# A nanobody against a DUF86 protein: covering nonpolar helices among charges

Burying a nonpolar side chain helps two proteins associate, but burying a charge or polar group without a partner is costly. The site on the DUF86 domain-containing protein of Subtercola boreus mixes both problems: its helices and connecting loop carry leucine, isoleucine and valine beside arginine and aspartate. All structures and outcomes here are computed predictions, and none comes from an experiment.

Target sequence: MCSTPRDCAVNPEAREAERWERVDRTLEEVLDRLTQLEALGVRGRAQFDDESTLISLAAHSLLIQVGEAAKDLPEAFRSQHGQVSWKSLIGIRDRAAHLYNLIDWDVIFTTIVRDIPRDRAAVETIVRERGARPGI

Starting nanobody: QVQLVESGGGLVQAGGSLRLSCAASGITEHIYIMAWYRQDPGKQRALVARILRNGKANYDDSVKGRFTISRDNAKNTVHLQMNSLKPEDTAVYYCNAQDFWRGDNYWGQGTQVTVSS

A model of the two together, with the target as the first chain:
């Protein structure tokens, strides 16, 4: 990690460490959004369907946010970690936004219950492995 | 994968009716849109009607009021009831299904609809 911005500008090893730090921050953002989505799914279908809880709207927004965060990861990084469904995470942002006036809440709930937990676990493992070997 | 099997096409006189059917099989849990398209020779496939799992449907203006799309989520089937058929409705009709999670599109092999004067 660079101690100052100037250290990054003139030191190739410091520049590389800063690039890895940005990847790790983005990856933790992805993990945070996936964790929030999983927690909404665990609350169950009844709370999701109850409009007064706002859970369905939160889930919709979080799906868009996780797609944005996943898109910010370098393509090379995503290719090296194919155990995460990056293409699906990035692509559902557009599909969810495109269908705003025709939102299929059943499909949204199915996604957060059946698909999101596997990717959350996979991303959590990646974060832990990178934390054990800082700078990689 | 998802496989689509169409049926119900054929020859009918103008003013008549046909009912197209399409059954989806395979990994269907994420199918959120089912639709019917038509293709005229030398042209791209054009949307005729689509329907979401919640029953919301959209139609091309040329068929509105004459065609009705419906689906049975338990059987993974979609139907197109085609009434007041006109010669210009003559085309190959294709069943389409779209996957929300993967973003994949699946197509049937098509069924010919021919409307005679």
């Amino acid at each position: 990690m660079c101690s100052t911005p100037r250290d990054c500008a003139v030191n190739p090893e410091a520049r590389e460490a800063e690039r890895w730090e940005r990847v790790d921050r983005t990856l933790e953002e992805v993990l945070d959004r996936l964790t929030q989505l999983e927690a909404l799914g665990v609350r169950g279908r009844a709370q999701f369907d109850d409009e007064s809880t706002l859970i369905s709207l939160a889930a919709h927004s979080l799906l868009i946010q996780v797609g944005e965060a996943a898109k910010d990861l370098p393509e090379a990084f995503r290719s090296q970690h194919g155990q995460v469904s990056w293409k699906s995470l990035i692509g559902i942002r557009d599909r969810a936004a495109h269908l705003y006036n025709l939102i299929d809440w059943d499909v949204i709930f199915t996604t957060i219950v059946r698909d999101i937990p596997r990717d959350r676990a996979a991303v959590e493992t990646i974060v832990r492995e990178r934390g054990a070997r800082p700078g990689i | 994968q998802v496989q689509l099997v169409e049926s119900g096409g054929g020859l009918v006189q103008a003013g008549g009716s046909l009912r197209l059917s399409c059954a989806a099989s395979g990994i269907t849990e994420h199918i959120y849109i089912m639709a019917w398209y038509r293709q005229d020779p030398g042209k791209q496939r054009a949307l005729v009607a689509r329907i979401l799992r919640n029953g919301k449907a959209n139609y091309d203006d040329s068929v509105k009021g004459r065609f009705t799309i419906s689906r049975d989520n338990a059987k993974n089937t979609v139907h197109l009831q085609m009434n007041s058929l006109k010669p210009e409705d003559t085309a190959v009709y294709y069943c389409n299904a779209q996957d929300f999670w993967r973003g994949d599109n699946y197509w049937g092999q098509g069924t010919q609809v021919t409307v005679s004067s």

Numbering runs sequentially along each chain, not by an antibody scheme. Mutations always belong to the binder, and target residues are labelled as such.

## The aromatic pair in CDR3

Initially, binder F100 and W101 lie against the helices around target I92, while CDR2 meets target L102 and D104.

Trial 1, I31L+N58D+F100W, scores level with the starting design and is set aside. Tryptophan keeps phenylalanine's contacts with target I92 and V107, and its ring NH allows a hydrogen bond to target T111. Contacts with target A96 and, through binder W101, target I116 disappear, perhaps offsetting that gain. Positions 31 and 58 contribute little contact.

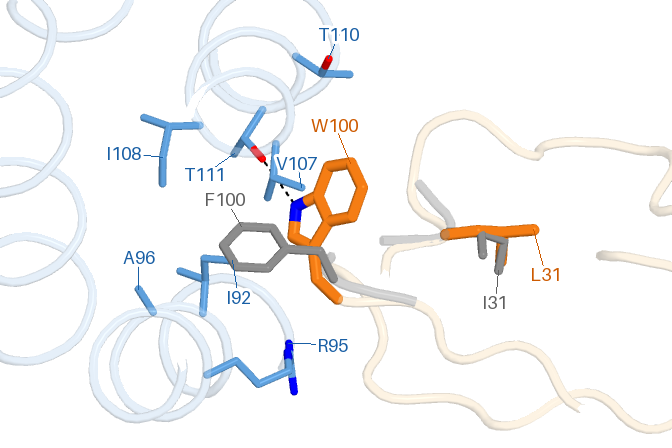
F100W and I31L near target I92, V107 and T111, with old side chains gray, new ones orange and target residues blue. Dashes in these pictures mark polar contacts in a single prediction; the text follows the consensus of the predictions, so the two can differ.

Trial 2, I33V+F100H+R102K, is a far poorer predicted binder and cannot be placed reliably on the target. Binder I33 and R102 had little contact to lose. Suspicion therefore falls on histidine, which is smaller and more polar than the phenylalanine between target I92 and V107.

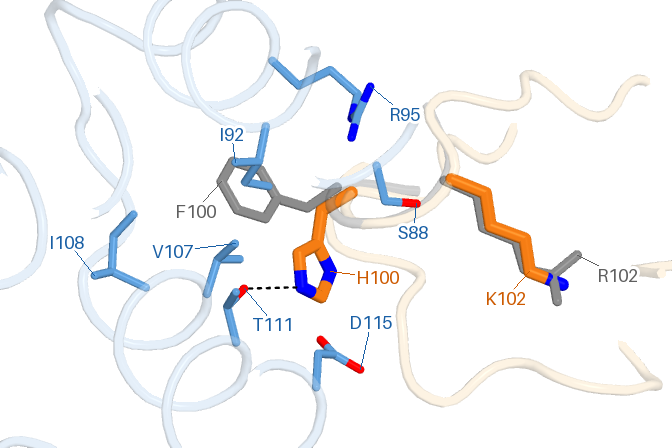
F100H and R102K beside target I92, R95 and V107.

Trial 3, E29F+N58D+F100W+N105S, scores far below the start, with no dependable binding geometry. N58D and F100W were tolerated in trial 1. E29F removes a salt bridge to target R114 and N105S alters a CDR3 residue with no steady contact, but their effects cannot be separated.

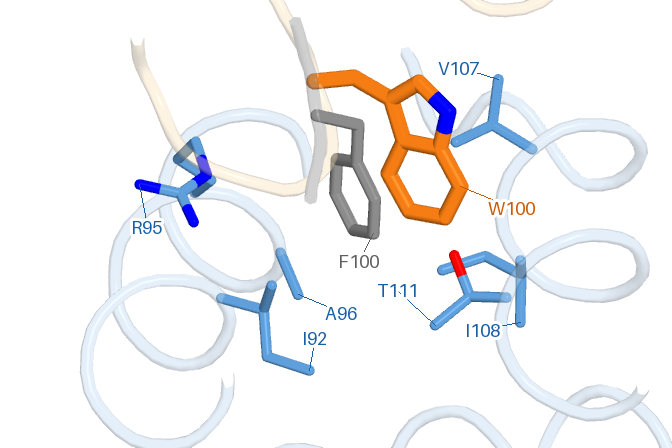
F100W, superimposed on the earlier pose, near target I92, V107 and T111.

## CDR1, CDR2 and the target's loop

Trial 4, E29S+N54S+N58E, leaves the prediction essentially unchanged, so the starting design stays. Serine 29 gives up the salt bridge to target R114, suggesting that this pairing is dispensable and does not alone explain trial 3. Positions 54 and 58 only grazed the target to begin with.

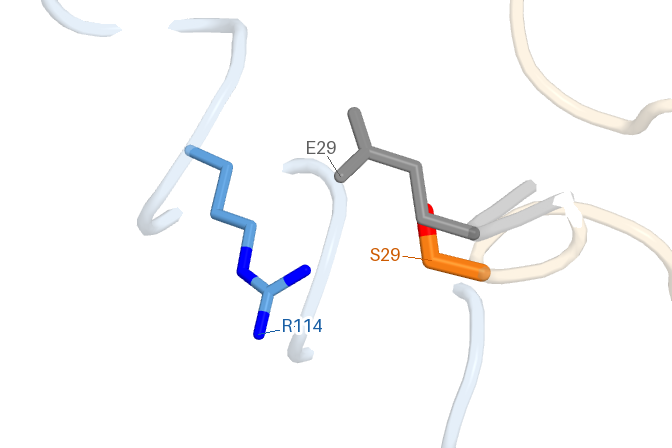
E29S beside target R114.

Trial 5, L52G+R53S+K56F+F100W, is a better predicted binder and becomes the best design so far. Glycine 52 nearly relinquishes target L102, and serine 53 loses arginine's salt bridge to target D106. In exchange, S53 hydrogen-bonds to the backbone of target L102 and D104, and binder N54 to that of target N101. Smaller side chains plausibly let the backbones approach.

Binder F56 takes over lysine's contact with target L102, while W100 adds target I103, I108 and the hydrogen bond to target T111. Since F100W brought no net gain in trial 1, the credit stays with the combination.

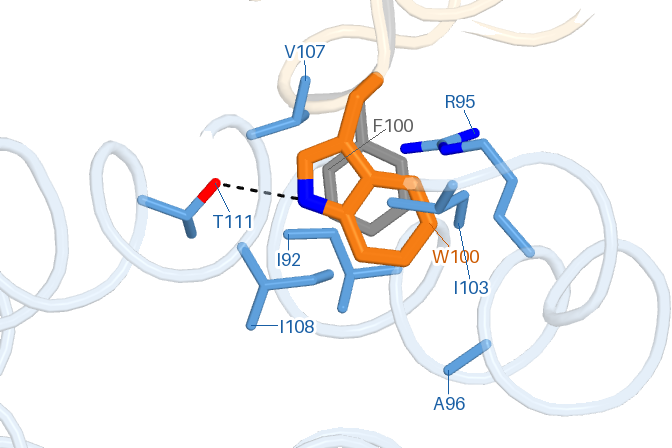
F100W among target I92, I103, V107, I108 and T111.

With Y32W+F56M+W101F+G103S, trial 6 falls far below the best design so far and yields no trustworthy pose. Binder W101 spanned target L89, I92 and I116, a surface that phenylalanine may be too small to cover. The mutations also disturb Y32 against target L99, F56 against target L102, and a potentially flexible CDR3 glycine.

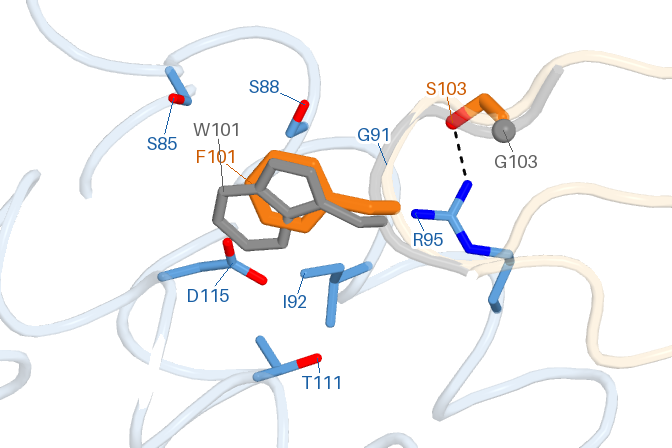
W101F and G103S near target S88, I92, R95 and D115.

Trial 7, E29F+I31L+F56R+Q98F, scores above the best design so far and replaces it. Leucine 31 rests against target D106 and V107, where isoleucine barely reached. Phenylalanine 98 covers target R95 and L99, which glutamine did not engage and binder Y32 now leaves. Arginine 56 keeps the contact with target L102 and donates a hydrogen bond to the backbone of target N101. Binder F29 has no steady partner, and H30 shifts from target D115 to D106. Added nonpolar coverage may explain the gain, though no mutation is isolated.

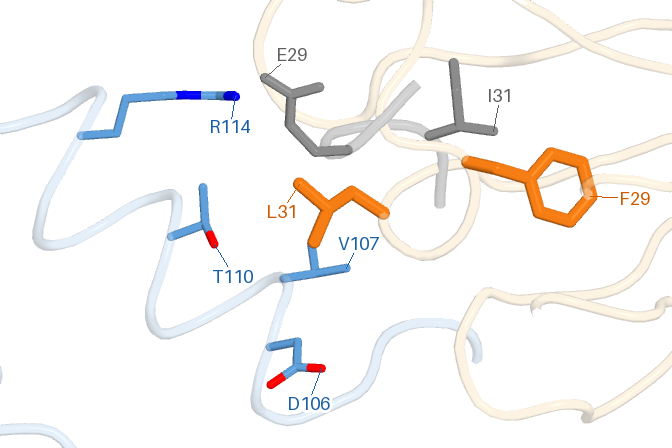
I31L and E29F near target D106, V107 and R114, with the old binder superimposed on the new pose.

## Around target R95, L99 and L102

Trial 8, R50L+R56T+W100D+W101L, gives a much poorer predicted binder with an uncertain placement. Aspartate brings a charge where tryptophan met target I92, A96 and V107, and leucine shrinks the neighboring aromatic contact. These are the likeliest costs, although both mutated arginines also touched target L102.

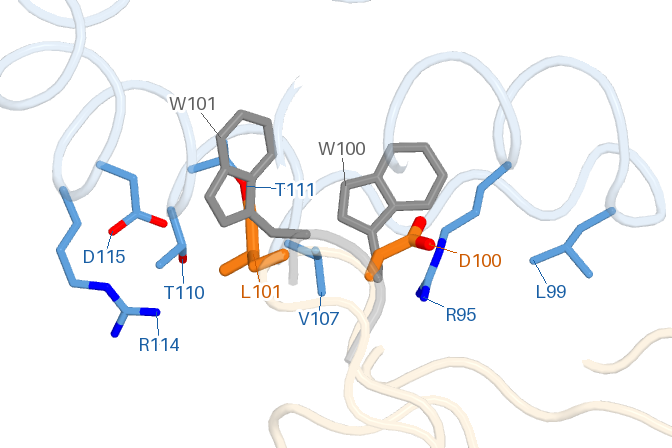
W100D and W101L near target R95, V107, T111 and D115.

Trial 9, R50N+F98A+D104E, also scores far below the best design so far, and no convincing complex forms. Alanine removes the ring over target R95 and L99, while asparagine offers target L102 little nonpolar surface. Lengthening binder D104 keeps its charge but could disturb its salt bridge with target K87.

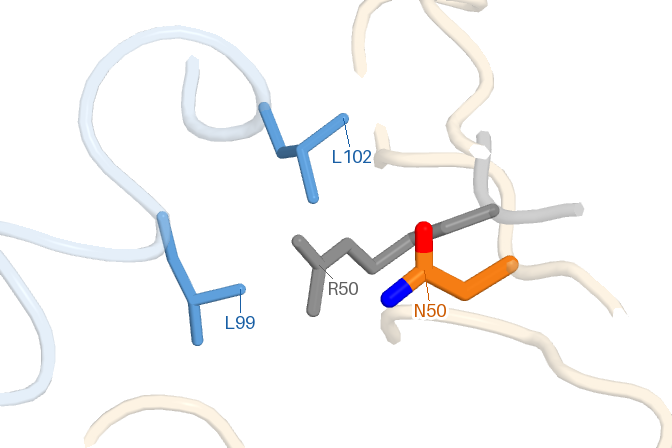
R50N beside target L99 and L102.

In trial 10, R50K+G52D+F98Y, predicted binding drops steeply and the pose becomes unreliable. Lysine and tyrosine are conservative replacements, though tyrosine brings a hydroxyl toward target R95 and L99. The sharper change is aspartate 52, which may crowd target L102 with a charged group.

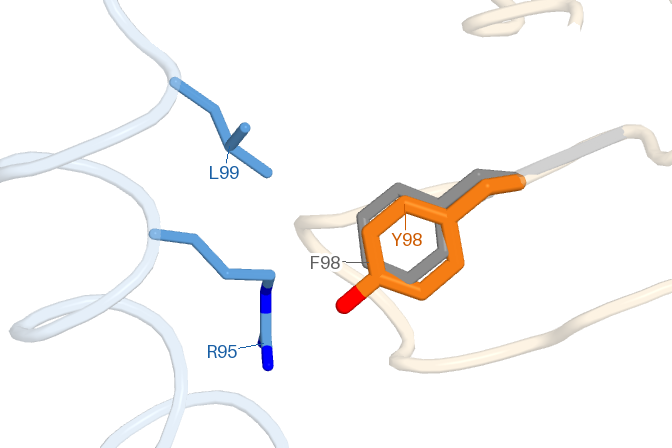
F98Y, superimposed on the earlier pose, beside target R95 and L99.

Trial 11, R50I+A57D+N58D, is a better predicted binder than the best design so far and is carried forward. Isoleucine keeps arginine's contact with target L102 without placing a charge beside that leucine. Neither aspartate touches the target steadily. All three mutations make the binder more negative, and the contacts alone do not explain the gain.

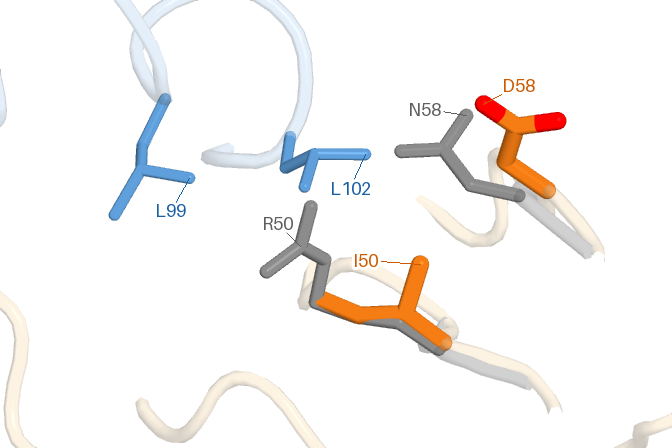
R50I and N58D near target L99 and L102.

## The CDR2 turn and the CDR3 rings

Trial 12, L31W+S53V+F98A+R102M, scores far below the best design so far and lacks a credible pose. Valine cannot supply serine's hydroxyl to target D104, tryptophan may crowd target D106 and V107, and alanine again uncovers target L99. Binder R102 made only glancing contact.

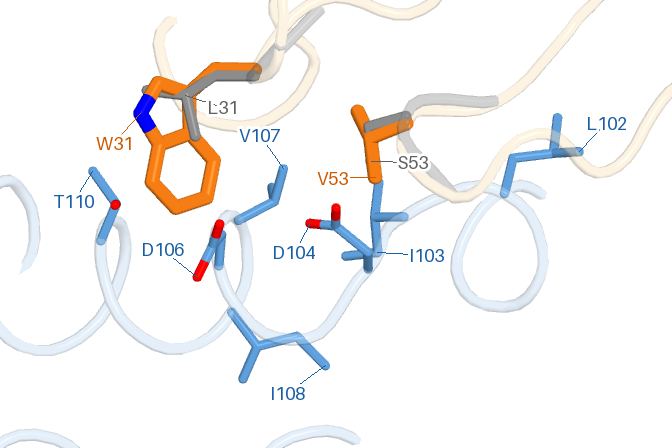
L31W and S53V, superimposed on the earlier pose, near target L102, D104, D106 and V107.

Trial 13, G52K+S53K+W101Y, is a far poorer predicted binder, with its position unresolved. Two long lysines occupy the turn that lay close to the backbone of target L102 and D104, perhaps forcing it away. Tyrosine also offers a smaller, more polar ring to target L89 and I116.

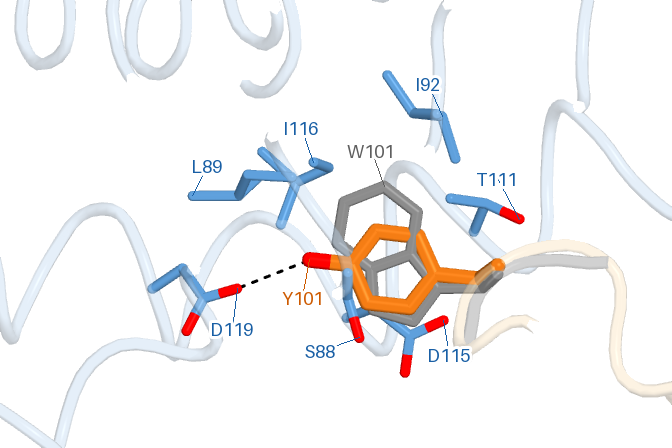
W101Y near target L89, I92, D115 and I116.

For trial 14, G52Y+S53M+W100A, the prediction is again far below the best design so far, without a dependable complex. Alanine cannot fill the space tryptophan occupied among target L63, I92, I103 and V107, or hydrogen-bond to target T111. Added bulk in the CDR2 turn may compound the loss.

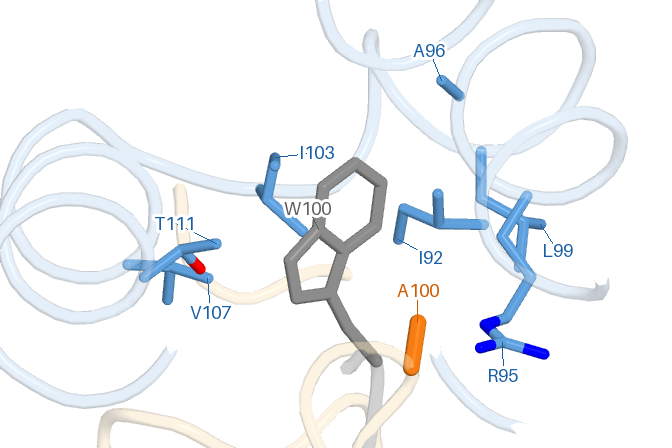
W100A, superimposed on the earlier pose, among target I92, I103, V107 and T111.

Trial 15, I50L+S53N+N54F+W101F, produces a much poorer predicted binder that finds no reliable placement. Leucine preserves nonpolar character beside target L102, but the mutations at 53 and 54 reshape the turn that hydrogen-bonded to target N101, L102 and D104. Phenylalanine again shrinks the ring at 101, so either region could be responsible.

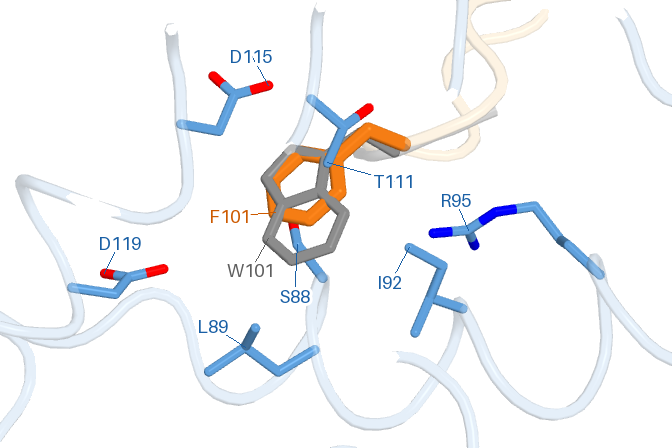
W101F near target L89, I92, T111 and D115.

## The whole interface

The best design overall comes from trial 11 and combines the mutations of trials 5, 7 and 11. It is a far better predicted binder than the start, and its interface is modelled with confidence.

Final nanobody: QVQLVESGGGLVQAGGSLRLSCAASGITFHLYIMAWYRQDPGKQRALVAIIGSNGRDDYDDSVKGRFTISRDNAKNTVHLQMNSLKPEDTAVYYCNAFDWWRGDNYWGQGTQVTVSS

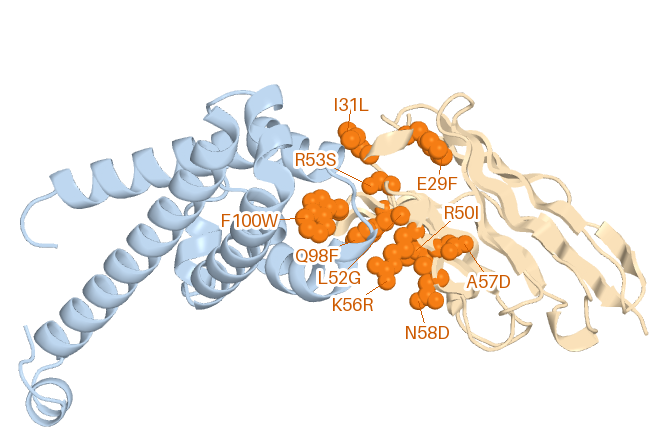
The final complex, with the target pale blue, the binder pale orange and side chains that differ from the start as orange spheres.

The predictions favor large aromatic side chains in CDR3: W100 among target I92, I103 and V107, W101 across target L89, I92 and I116, and F98 over target R95 and L99. Binder L31, I33 and I50 extend the nonpolar coverage to target V107, L99 and L102.

In CDR2 they favor a compact turn, with G52 leaving room while S53 and N54 hydrogen-bond to the backbone around target L102, which binder R56 also touches. The starting salt bridges to target R114 and D106 appear dispensable.

They disfavor smaller or charged residues at binder position 100, any tested replacement of W101, alanine at 98, and renewed bulk at 52 and 53. Because mutations always came in groups, these preferences are inferences from combinations.